User: How does a nanobody grip a site where greasy helix and strand surfaces lie right beside charged side chains? The target is the CRISPR-associated endoribonuclease Cas2 from Porphyromonas.

Target sequence: MSSKILIAYDISSHRCRQRVAKSLENYGIRVNKSVFICTIKTENQLNSLLDTFRPIISRKDSLFILPLCSRCYANAWFEEKKYSPKSRRKRKTKII

Starting nanobody: QVQLQESGGGLVQAGGSLRLSCAASGRTSNLQAIGWFRQAPGKEREFVATIFSFMNSKYYTDSVKGRFTISRDNAKNTVYLQMNSLKPDDTAVYYCAAGRIIRVNFDYPDRWQYWGQGTQVTVSS

Folding the sequences together gives this model.
Amino acid sequence: MSSKILIAYDISSHRCRQRVAKSLENYGIRVNKSVFICTIKTENQLNSLLDTFRPIISRKDSLFILPLCSRCYANAWFEEKKYSPKSRRKRKTKII
Amino acid sequence: QVQLQESGGGLVQAGGSLRLSCAASGRTSNLQAIGWFRQAPGKEREFVATIFSFMNSKYYTDSVKGRFTISRDNAKNTVYLQMNSLKPDDTAVYYCAAGRIIRVNFDYPDRWQYWGQGTQVTVSS
């Protein structure tokens, strides 16, 4: 099992949604509007993530975690964000 | 497609211990979380503890931290809840629950897909 996880969310409050997205940038990269691929290597890191996000989201909100195997992550397709002028690869991120 | 069977409930004096078991059968390979809820008479079902397949990470509600320990025996597809230093407030029907996705708002019962029938725990003073 790799240290990569996919996090996807559906959060009603705009303010809470922005807080979650901003915090997730500390754990990984955004690969779609409400989807991040993050690196979590230890139980303590996972629990810190849970403690950070649980008080932000409500009962009606959804935030879930999908662990990614190393092969699944290595073969993932996603569009590259335009943060680097040398980026030439174009990939479509698929969530299976 | 997943069946959960709880066992190990009973009557115990305050300060005592019990170990609950939750045996999972059926299509269990894709379960990502197994946990425990409890329901006291006249109250809503409340979260107690969970163990995730990811890193065997464990999470406990505050009122049971330090007293309860959740663990897993993968060979038996069984999750245990060791309950120590029991208090009368722990009296409830304990339910095992399972889900195929790790959810951050796992406190809420409607986020869990599979449920056992429950086992009674009674803690006398």
């Amino acid at each position: 099992m790799s240290s990569k996880i996919l996090i996807a969310y559906d959060i009603s409050s705009h303010r809470c949604r922005q807080r979650v997205a901003k915090s997730l940038e500390n754990y990984g990269i955004r690969v779609n509007k409400s989807v991040f691929i993050c690196t979590i290597k230890t139980e303590n890191q996972l629990n810190s993530l849970l403690d950070t996000f649980r008080p932000i989201i409500s009962r009606k909100d959804s935030l879930f975690i999908l662990p990614l195997c190393s092969r699944c992550y290595a073969n993932a397709w996603f569009e590259e964000k335009k943060y680097s002028p040398k980026s030439r690869r174009k990939r479509k991120t698929k969530i299976i | 497609q997943v069946q959960l069977q709880e066992s190990g409930g009973g009557l115990v004096q305050a300060g005592g211990s019990l170990r609950l078991s939750c045996a999972a059968s059926g299509r269990t390979s894709n379960l990502q979380a197994i946990g425990w809820f409890r329901q006291a008479p006249g109250k809503e079902r409340e979260f107690v503890a969970t163990i995730f397949s990811f890193m065997n990470s464990k999470y406990y509600t505050d009122s049971v931290k330090g007293r309860f320990t959740i663990s897993r025996d993968n060979a038996k597809n069984t999750v245990y809840l060791q309950m120590n230093s029991l208090k009368p407030d722990d009296t409830a029907v304990y339910y095992c629950a399972a889900g195929r996705i790790i959810r951050v708002n796992f406190d809420y019962p409607d986020r869990w897909q599979y449920w056992g029938q429950g086992t009674q725990v009674t803690v006398s003073s």

Model: It has to cover the nonpolar surface while leaving nearby polar groups with partners or water. All structures and binding effects here are computed, not measured. Numbering runs sequentially along each chain, without an antibody scheme. Each variant is compared with the parent sequence, meaning the best design so far.

User: What does F52W/R103Y do? The binder's F52, in CDR2, rests on target L50, while R103 in CDR3 only grazes target S62, L63 and F64.

Model: The pair is predicted to be helpful and enters the parent sequence. W52 covers target L46 as well as L50, and Y103 settles against S62 and F64. Both rings plausibly bury more surface, though their contributions cannot be separated.

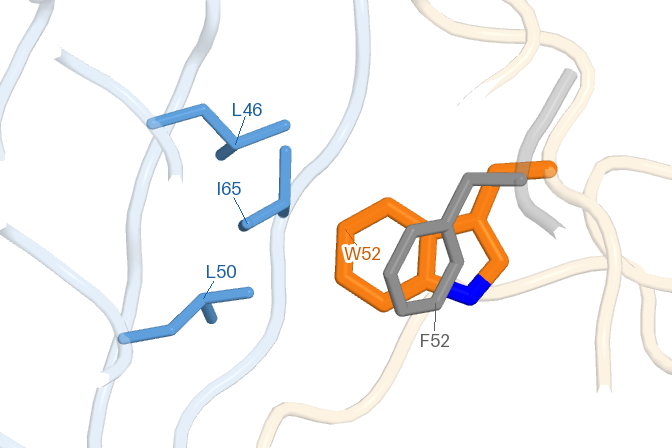
F52W is shown near target L46, L50 and I65, with the old side chain gray, the new one orange and target residues blue. Each close-up shows one of several predicted models, with close polar atoms joined by dashes; some don't hold up in repeat predictions, and the text doesn't count them.

User: And M55F/D110E? Binder M55 in CDR2 lies along target I40 to E43 and L46, and D110 in CDR3 forms a salt bridge with target R59.

Model: This variant is a better predicted binder, so both changes carry forward. F55 keeps those contacts and reaches target M1, E110 retains the bridge, and binder S57 gains a hydrogen bond to E43. The broader ring, the longer acid or both could be responsible.

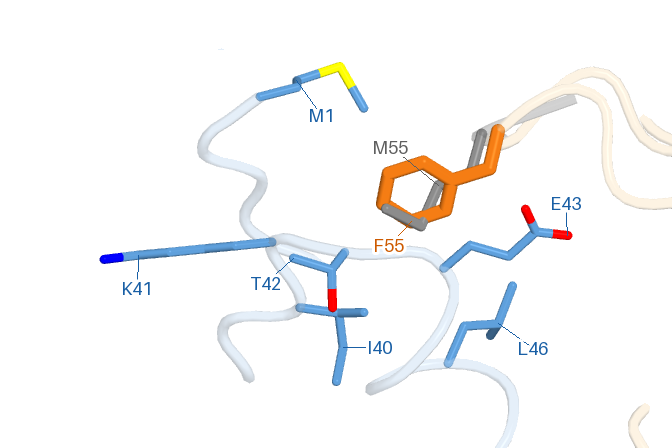
M55F is shown with target M1, I40 to E43 and L46.

User: What about I102W/Y103K? Binder I102 packs against target I65 and pairs with it backbone to backbone, and Y103 sits on S62 and F64.

Model: Together they are predicted to be very harmful. W102 still touches I65 but loses the backbone bond, and K103 merely brushes S62 and L63. Disturbed strand pairing and loss of the ring on F64 are both plausible causes.

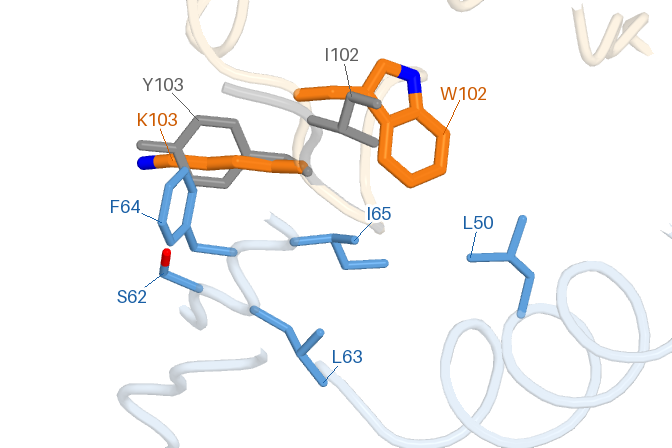
I102W/Y103K is shown with target L50 and S62 to I65.

User: How does Y59W/Y103L fare? Binder Y59 in CDR2 hydrogen-bonds to target N47 and touches L50, while Y103 covers S62 and F64.

Model: It is a poorer predicted binder. W59 keeps L50 without the hydrogen bond, and L103 hardly reaches L63 and F64. Leucine may cover this strand less well than a ring, but the tryptophan could also contribute.

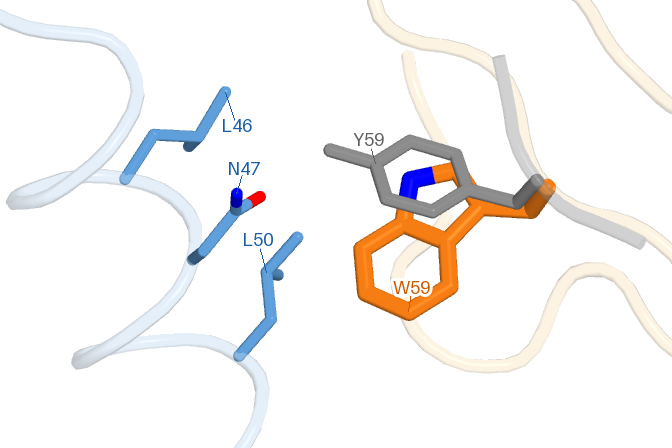
Y59W is shown beside target L46, N47 and L50.

User: Y59F/F106Y removes one hydroxyl and adds another. Binder Y59 contacts target N47 and L50, and F106 in CDR3 leans on target R54. What happens?

Model: The exchange is predicted to be harmless, with no gain, so the parent sequence stays. F59 still touches L50, and Y106 still touches R54. The bond to N47 disappears, suggesting that it is dispensable.

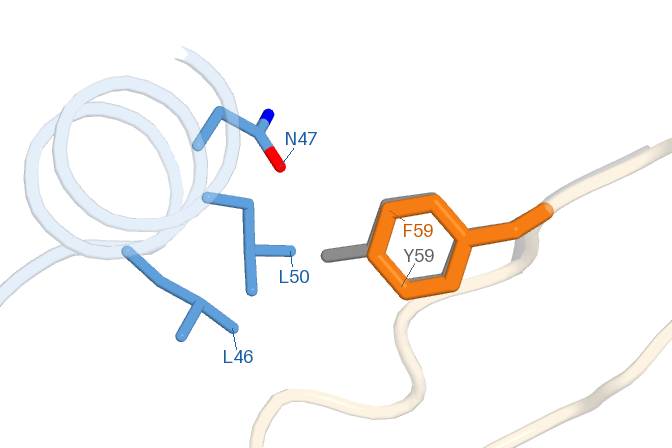
Y59F is shown beside target L46, N47 and L50.

User: What of I101V, which trims a CDR3 residue lying against target F64?

Model: This change is predicted to be helpful and joins the parent sequence. V101 touches both F64 and L66. Binder Q32 and I102 gain contact with target P67, and F54 with I40, although V104 loses some helix packing. The smaller side chain may let the loops settle more closely.

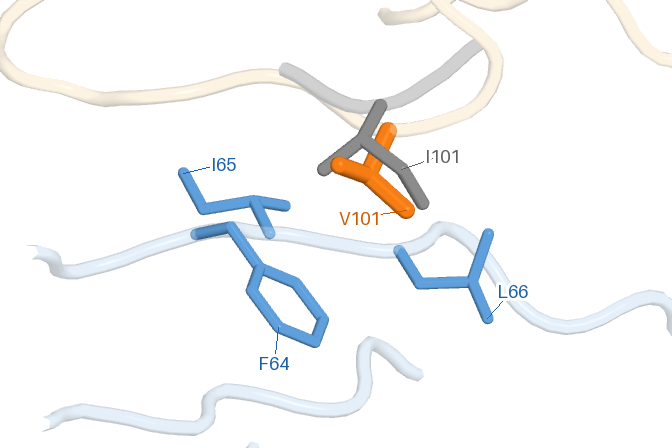
I101V is shown with target F64, I65 and L66.

User: And V104P? Binder V104 in CDR3 nestles among target L50, I57 and L63. Its backbone hydrogen-bonds to R54 and to the backbone of L63.

Model: Proline is predicted to be severely harmful, and no reliable bound arrangement emerges. It lacks an amide hydrogen and restricts the backbone, so it probably disrupts pairing with the target strand.

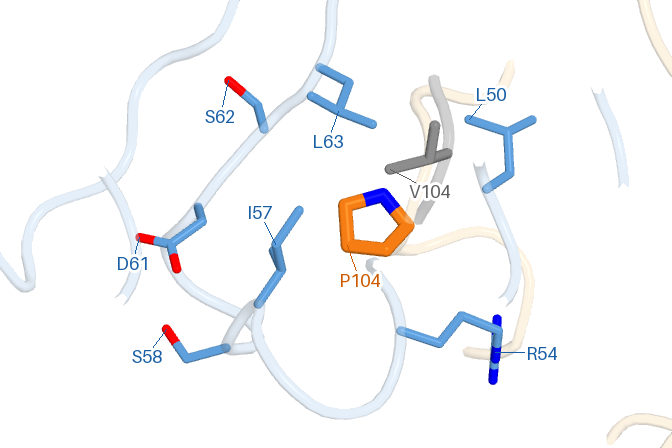
V104P is shown with target residues including L50, R54, I57 and L63.

User: How about I102L? Binder I102 now touches target P67, alongside its backbone bond to I65.

Model: The variant is an equally good predicted binder and is not adopted. L102 preserves the bond and packs against I65 and P67, while binder V101 loses L66. Either aliphatic shape seems to fit.

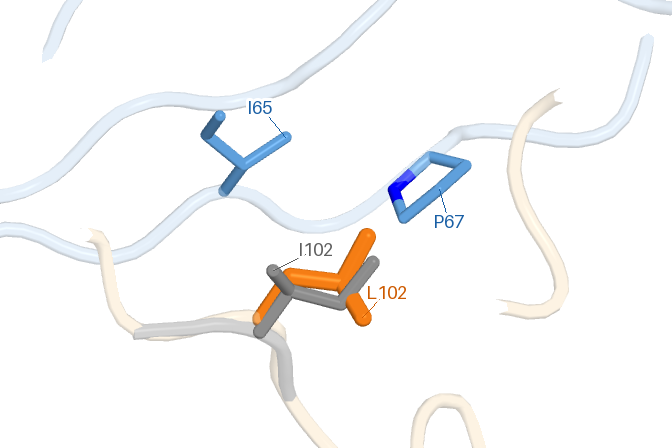
I102L is shown beside target I65 and P67.

User: What does F54L/R100T do? Binder F54 in CDR2 contacts target I5, I40, L46 and P67, whereas R100 in CDR3 just skims L66.

Model: These changes are predicted to be harmless, but are not kept. L54 gives up I40 and holds the rest, and T100 remains marginal. Leucine apparently covers enough of this hydrophobic patch.

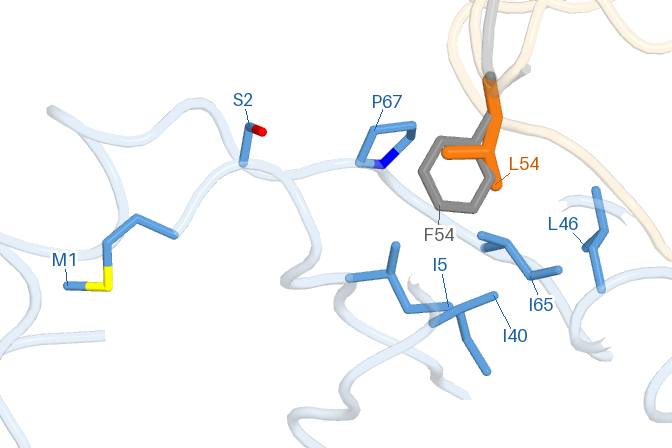
F54L is shown with target residues including I5, I40, L46 and P67.

User: What happens with E110V, at the binder's salt bridge to target R59?

Model: It is a far poorer predicted binder, with no dependable placement on the target. Valine cannot pair with arginine's charge, so the bridge is probably an important anchor, though an effect on loop shape is also possible.

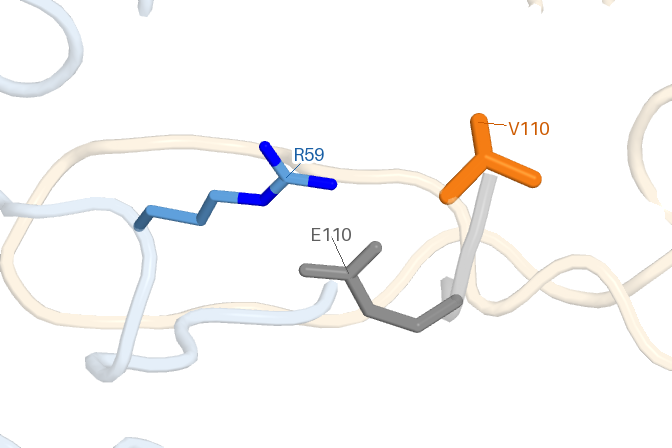
E110V is shown near target R59, with the variant laid onto the parent sequence's pose.

User: Y103W enlarges the binder's ring on target S62 and F64. What follows?

Model: Predicted binding is about the same, and tyrosine stays. W103 adds contact with L63, while binder V101 loses L66. This surface seems to accept either aromatic without rewarding extra size.

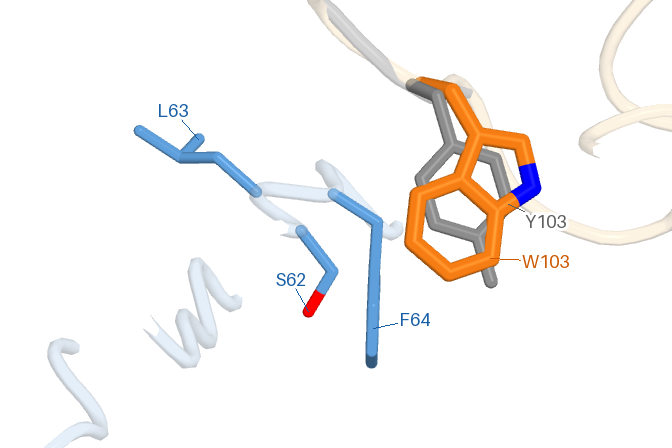
Y103W is shown with target S62, L63 and F64.

User: And Q32N? Binder Q32, in CDR1, rests against target L66 and P67.

Model: Shortening it is predicted to be very harmful. N32 makes no lasting contact with the target. The amide remains but is one methylene closer to the backbone, so reach likely matters, although that alone may not explain so large an effect.

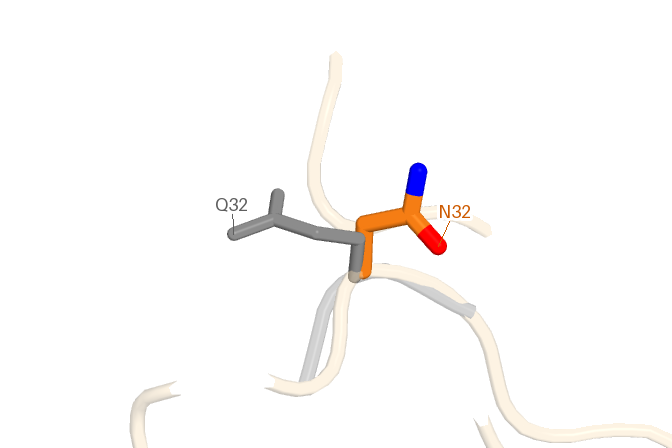
Q32N is shown with the parent binder laid onto the variant's pose and no target residues drawn.

User: What about I102Y/V104L? These binder residues pair with the backbones of target I65 and L63. I102 also touches P67, and V104 contacts L50, R54 and I57.

Model: The result is a much poorer predicted binder. The backbone bonds survive, and L104 even adds packing on F53 and R54. However, Y102 and binder Q32 both lose P67, and V101 loses L66. Extra bulk may displace that end of the interface, but neither change can be singled out.

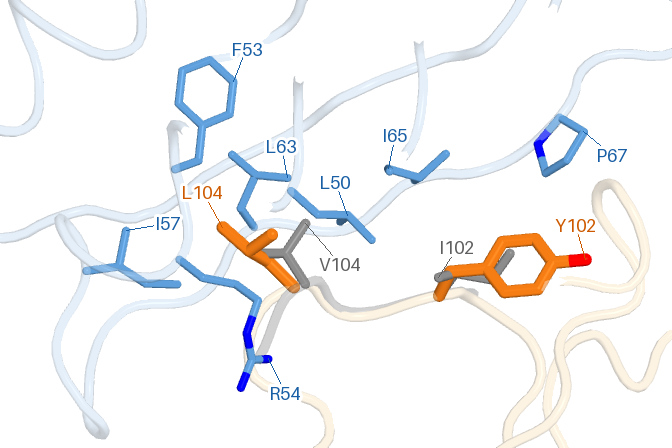
I102Y/V104L is shown with target residues including L50, F53, L63, I65 and P67.

User: How does Y108F/R111I fare? In CDR3, Y108 lies against target R59, while R111 hydrogen-bonds to the backbone of R59 and D61 and touches S62.

Model: This combination is predicted to be harmful. F108 stays on R59, but I111 makes no sustained contact, and binder V104 and N105 lose I57. Isoleucine's side chain cannot donate hydrogen bonds, making it the likelier cause, though it is not tested alone.

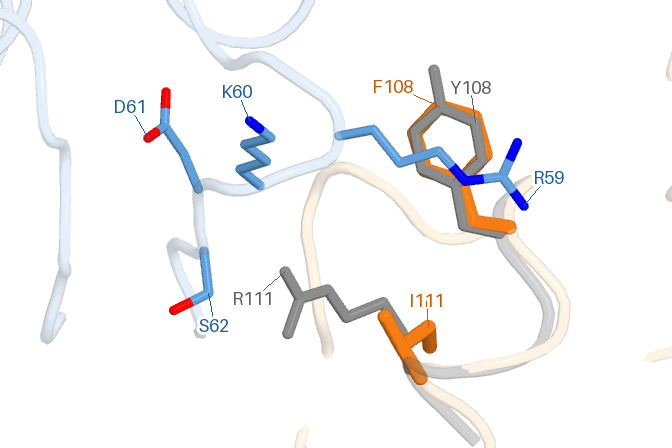
Y108F/R111I is shown beside target R59, K60, D61 and S62.

User: What does Y59K do to the binder position facing target N47 and L50?

Model: Lysine is predicted to be harmless, and the parent sequence is unchanged. K59 hydrogen-bonds to N47 but leaves L50. Phenylalanine does the reverse, so neither contact appears essential by itself.

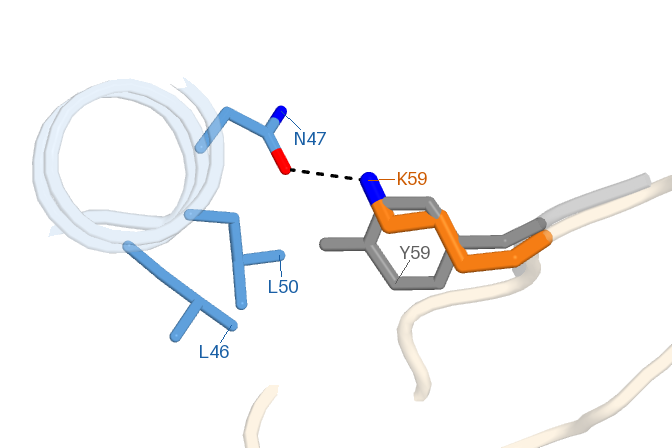
Y59K is shown with target L46, N47 and L50.

User: And F54L/K58R? Binder F54 covers target I5, I40, L46 and P67, while K58 in CDR2 has no regular partner on the target.

Model: Predicted binding barely moves, so neither change is retained. L54 holds only L46 and P67, and R58 just grazes E43 without forming a salt bridge. Again, a smaller hydrophobic residue seems adequate at position 54.

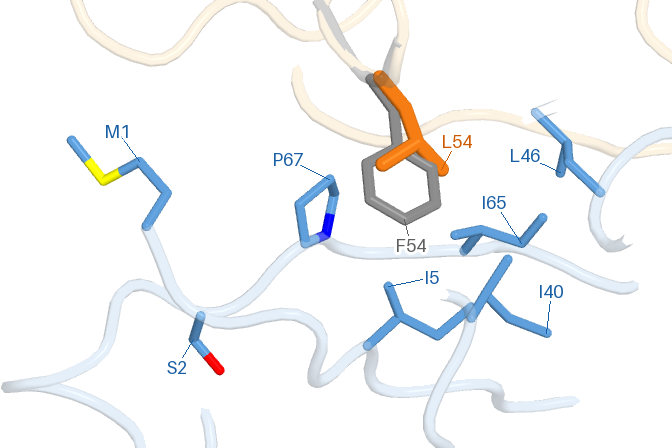
F54L is shown among target residues including I5, I40, L46 and P67.

User: What about V101Y/D107Y? Binder V101 touches target F64 and L66, and D107 in CDR3 forms a salt bridge with R54.

Model: The variant is a poorer predicted binder. Y101 keeps only F64, and Y107 lies against R54 with no charge to pair. Binder V104 loses its hydrogen bond to R54, and F106 its packing there. Crowding at 101, the missing bridge or both could explain it.

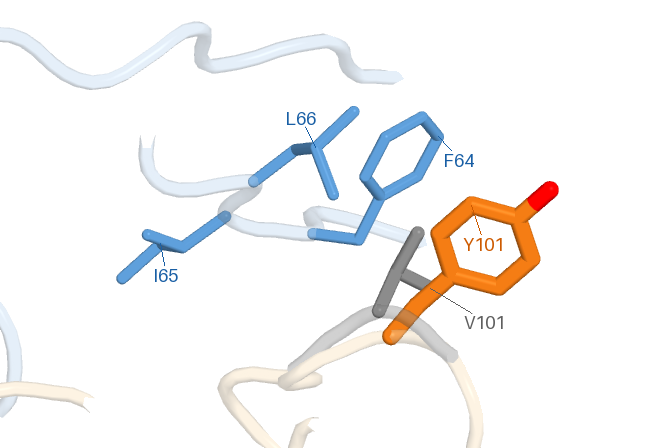
V101Y is shown with target F64, I65 and L66.

User: How does N105S/Y108L do? Binder N105 in CDR3 touches target I57 and hydrogen-bonds to the D61 backbone, and Y108 rests on R59.

Model: The pair is predicted to be harmless, without earning a place in the parent sequence. L108 still meets R59, but S105 loses asparagine's contacts and only brushes R54. The contacts do not explain why that costs so little.

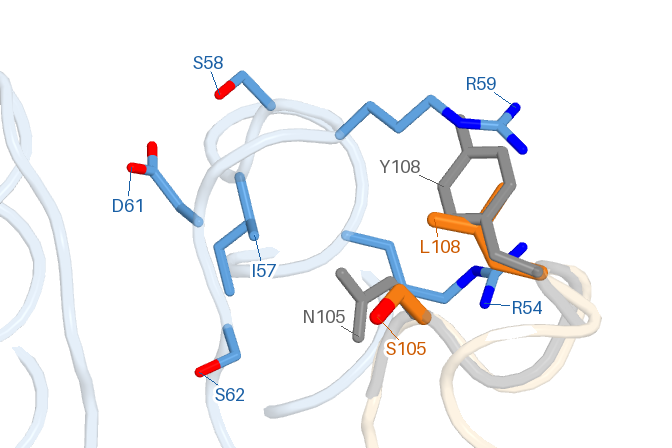
N105S/Y108L is shown with target R54 and I57 to S62.

User: And S53P? Binder S53, in CDR2, makes only glancing contact with target P67.

Model: It is neither a better nor a poorer predicted binder, and serine stays. P53 has no persistent target contact. There is little to lose here, and the loop apparently accommodates proline.

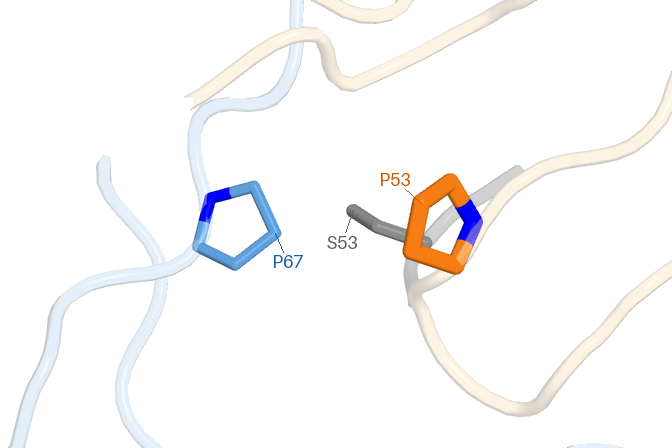
S53P is shown near target P67.

User: Which design comes out best overall?

Model: The one carrying F52W/M55F/I101V/R103Y/D110E. It is a far better predicted binder than the start, and its interface is modelled with confidence.

Final nanobody: QVQLQESGGGLVQAGGSLRLSCAASGRTSNLQAIGWFRQAPGKEREFVATIWSFFNSKYYTDSVKGRFTISRDNAKNTVYLQMNSLKPDDTAVYYCAAGRVIYVNFDYPERWQYWGQGTQVTVSS

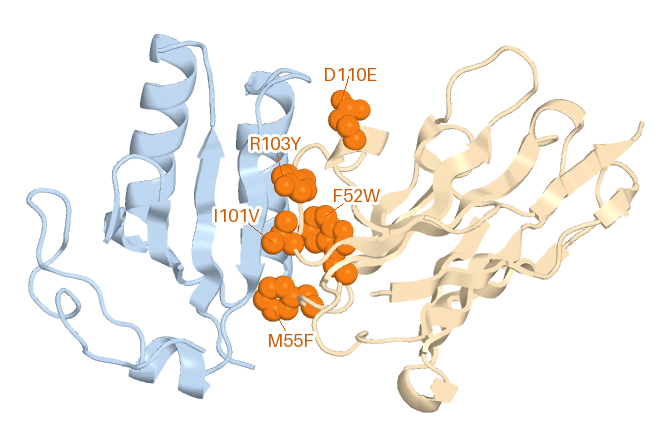
The whole final complex is shown with the target pale blue, the binder pale orange and side chains that differ from the start as orange spheres.

User: So what does this target want from a binder?

Model: The predictions favor a CDR3 that pairs with the target backbone at L63 and I65 through binder positions 104 and 102. They favor valine at 101 and 104, isoleucine or leucine at 102, and tyrosine or tryptophan at 103, over target F64. Beside this strand, binder Q32 needs its reach to L66 and P67.

In CDR2, the favored design covers the patch around target I40, L46 and L50 with W52, F54 and F55, although leucine serves at 54. At the polar edge, it places acids at binder 110 and 107 against target R59 and R54, with R111 bonding to the target's loop backbone. Support is firmest for 110, since 107 and 111 change only in pairs. Binder positions 53, 58, 59, 100, 105, 106 and 108 tolerate at least some substitution.

The predictions argue against proline at 104, shortening Q32 and replacing the acid at 110 with valine. Less certainly, because those changes come paired, they disfavor bulky rings at 101 or 102, lysine or leucine at 103, and hydrophobic replacements at 107 or 111.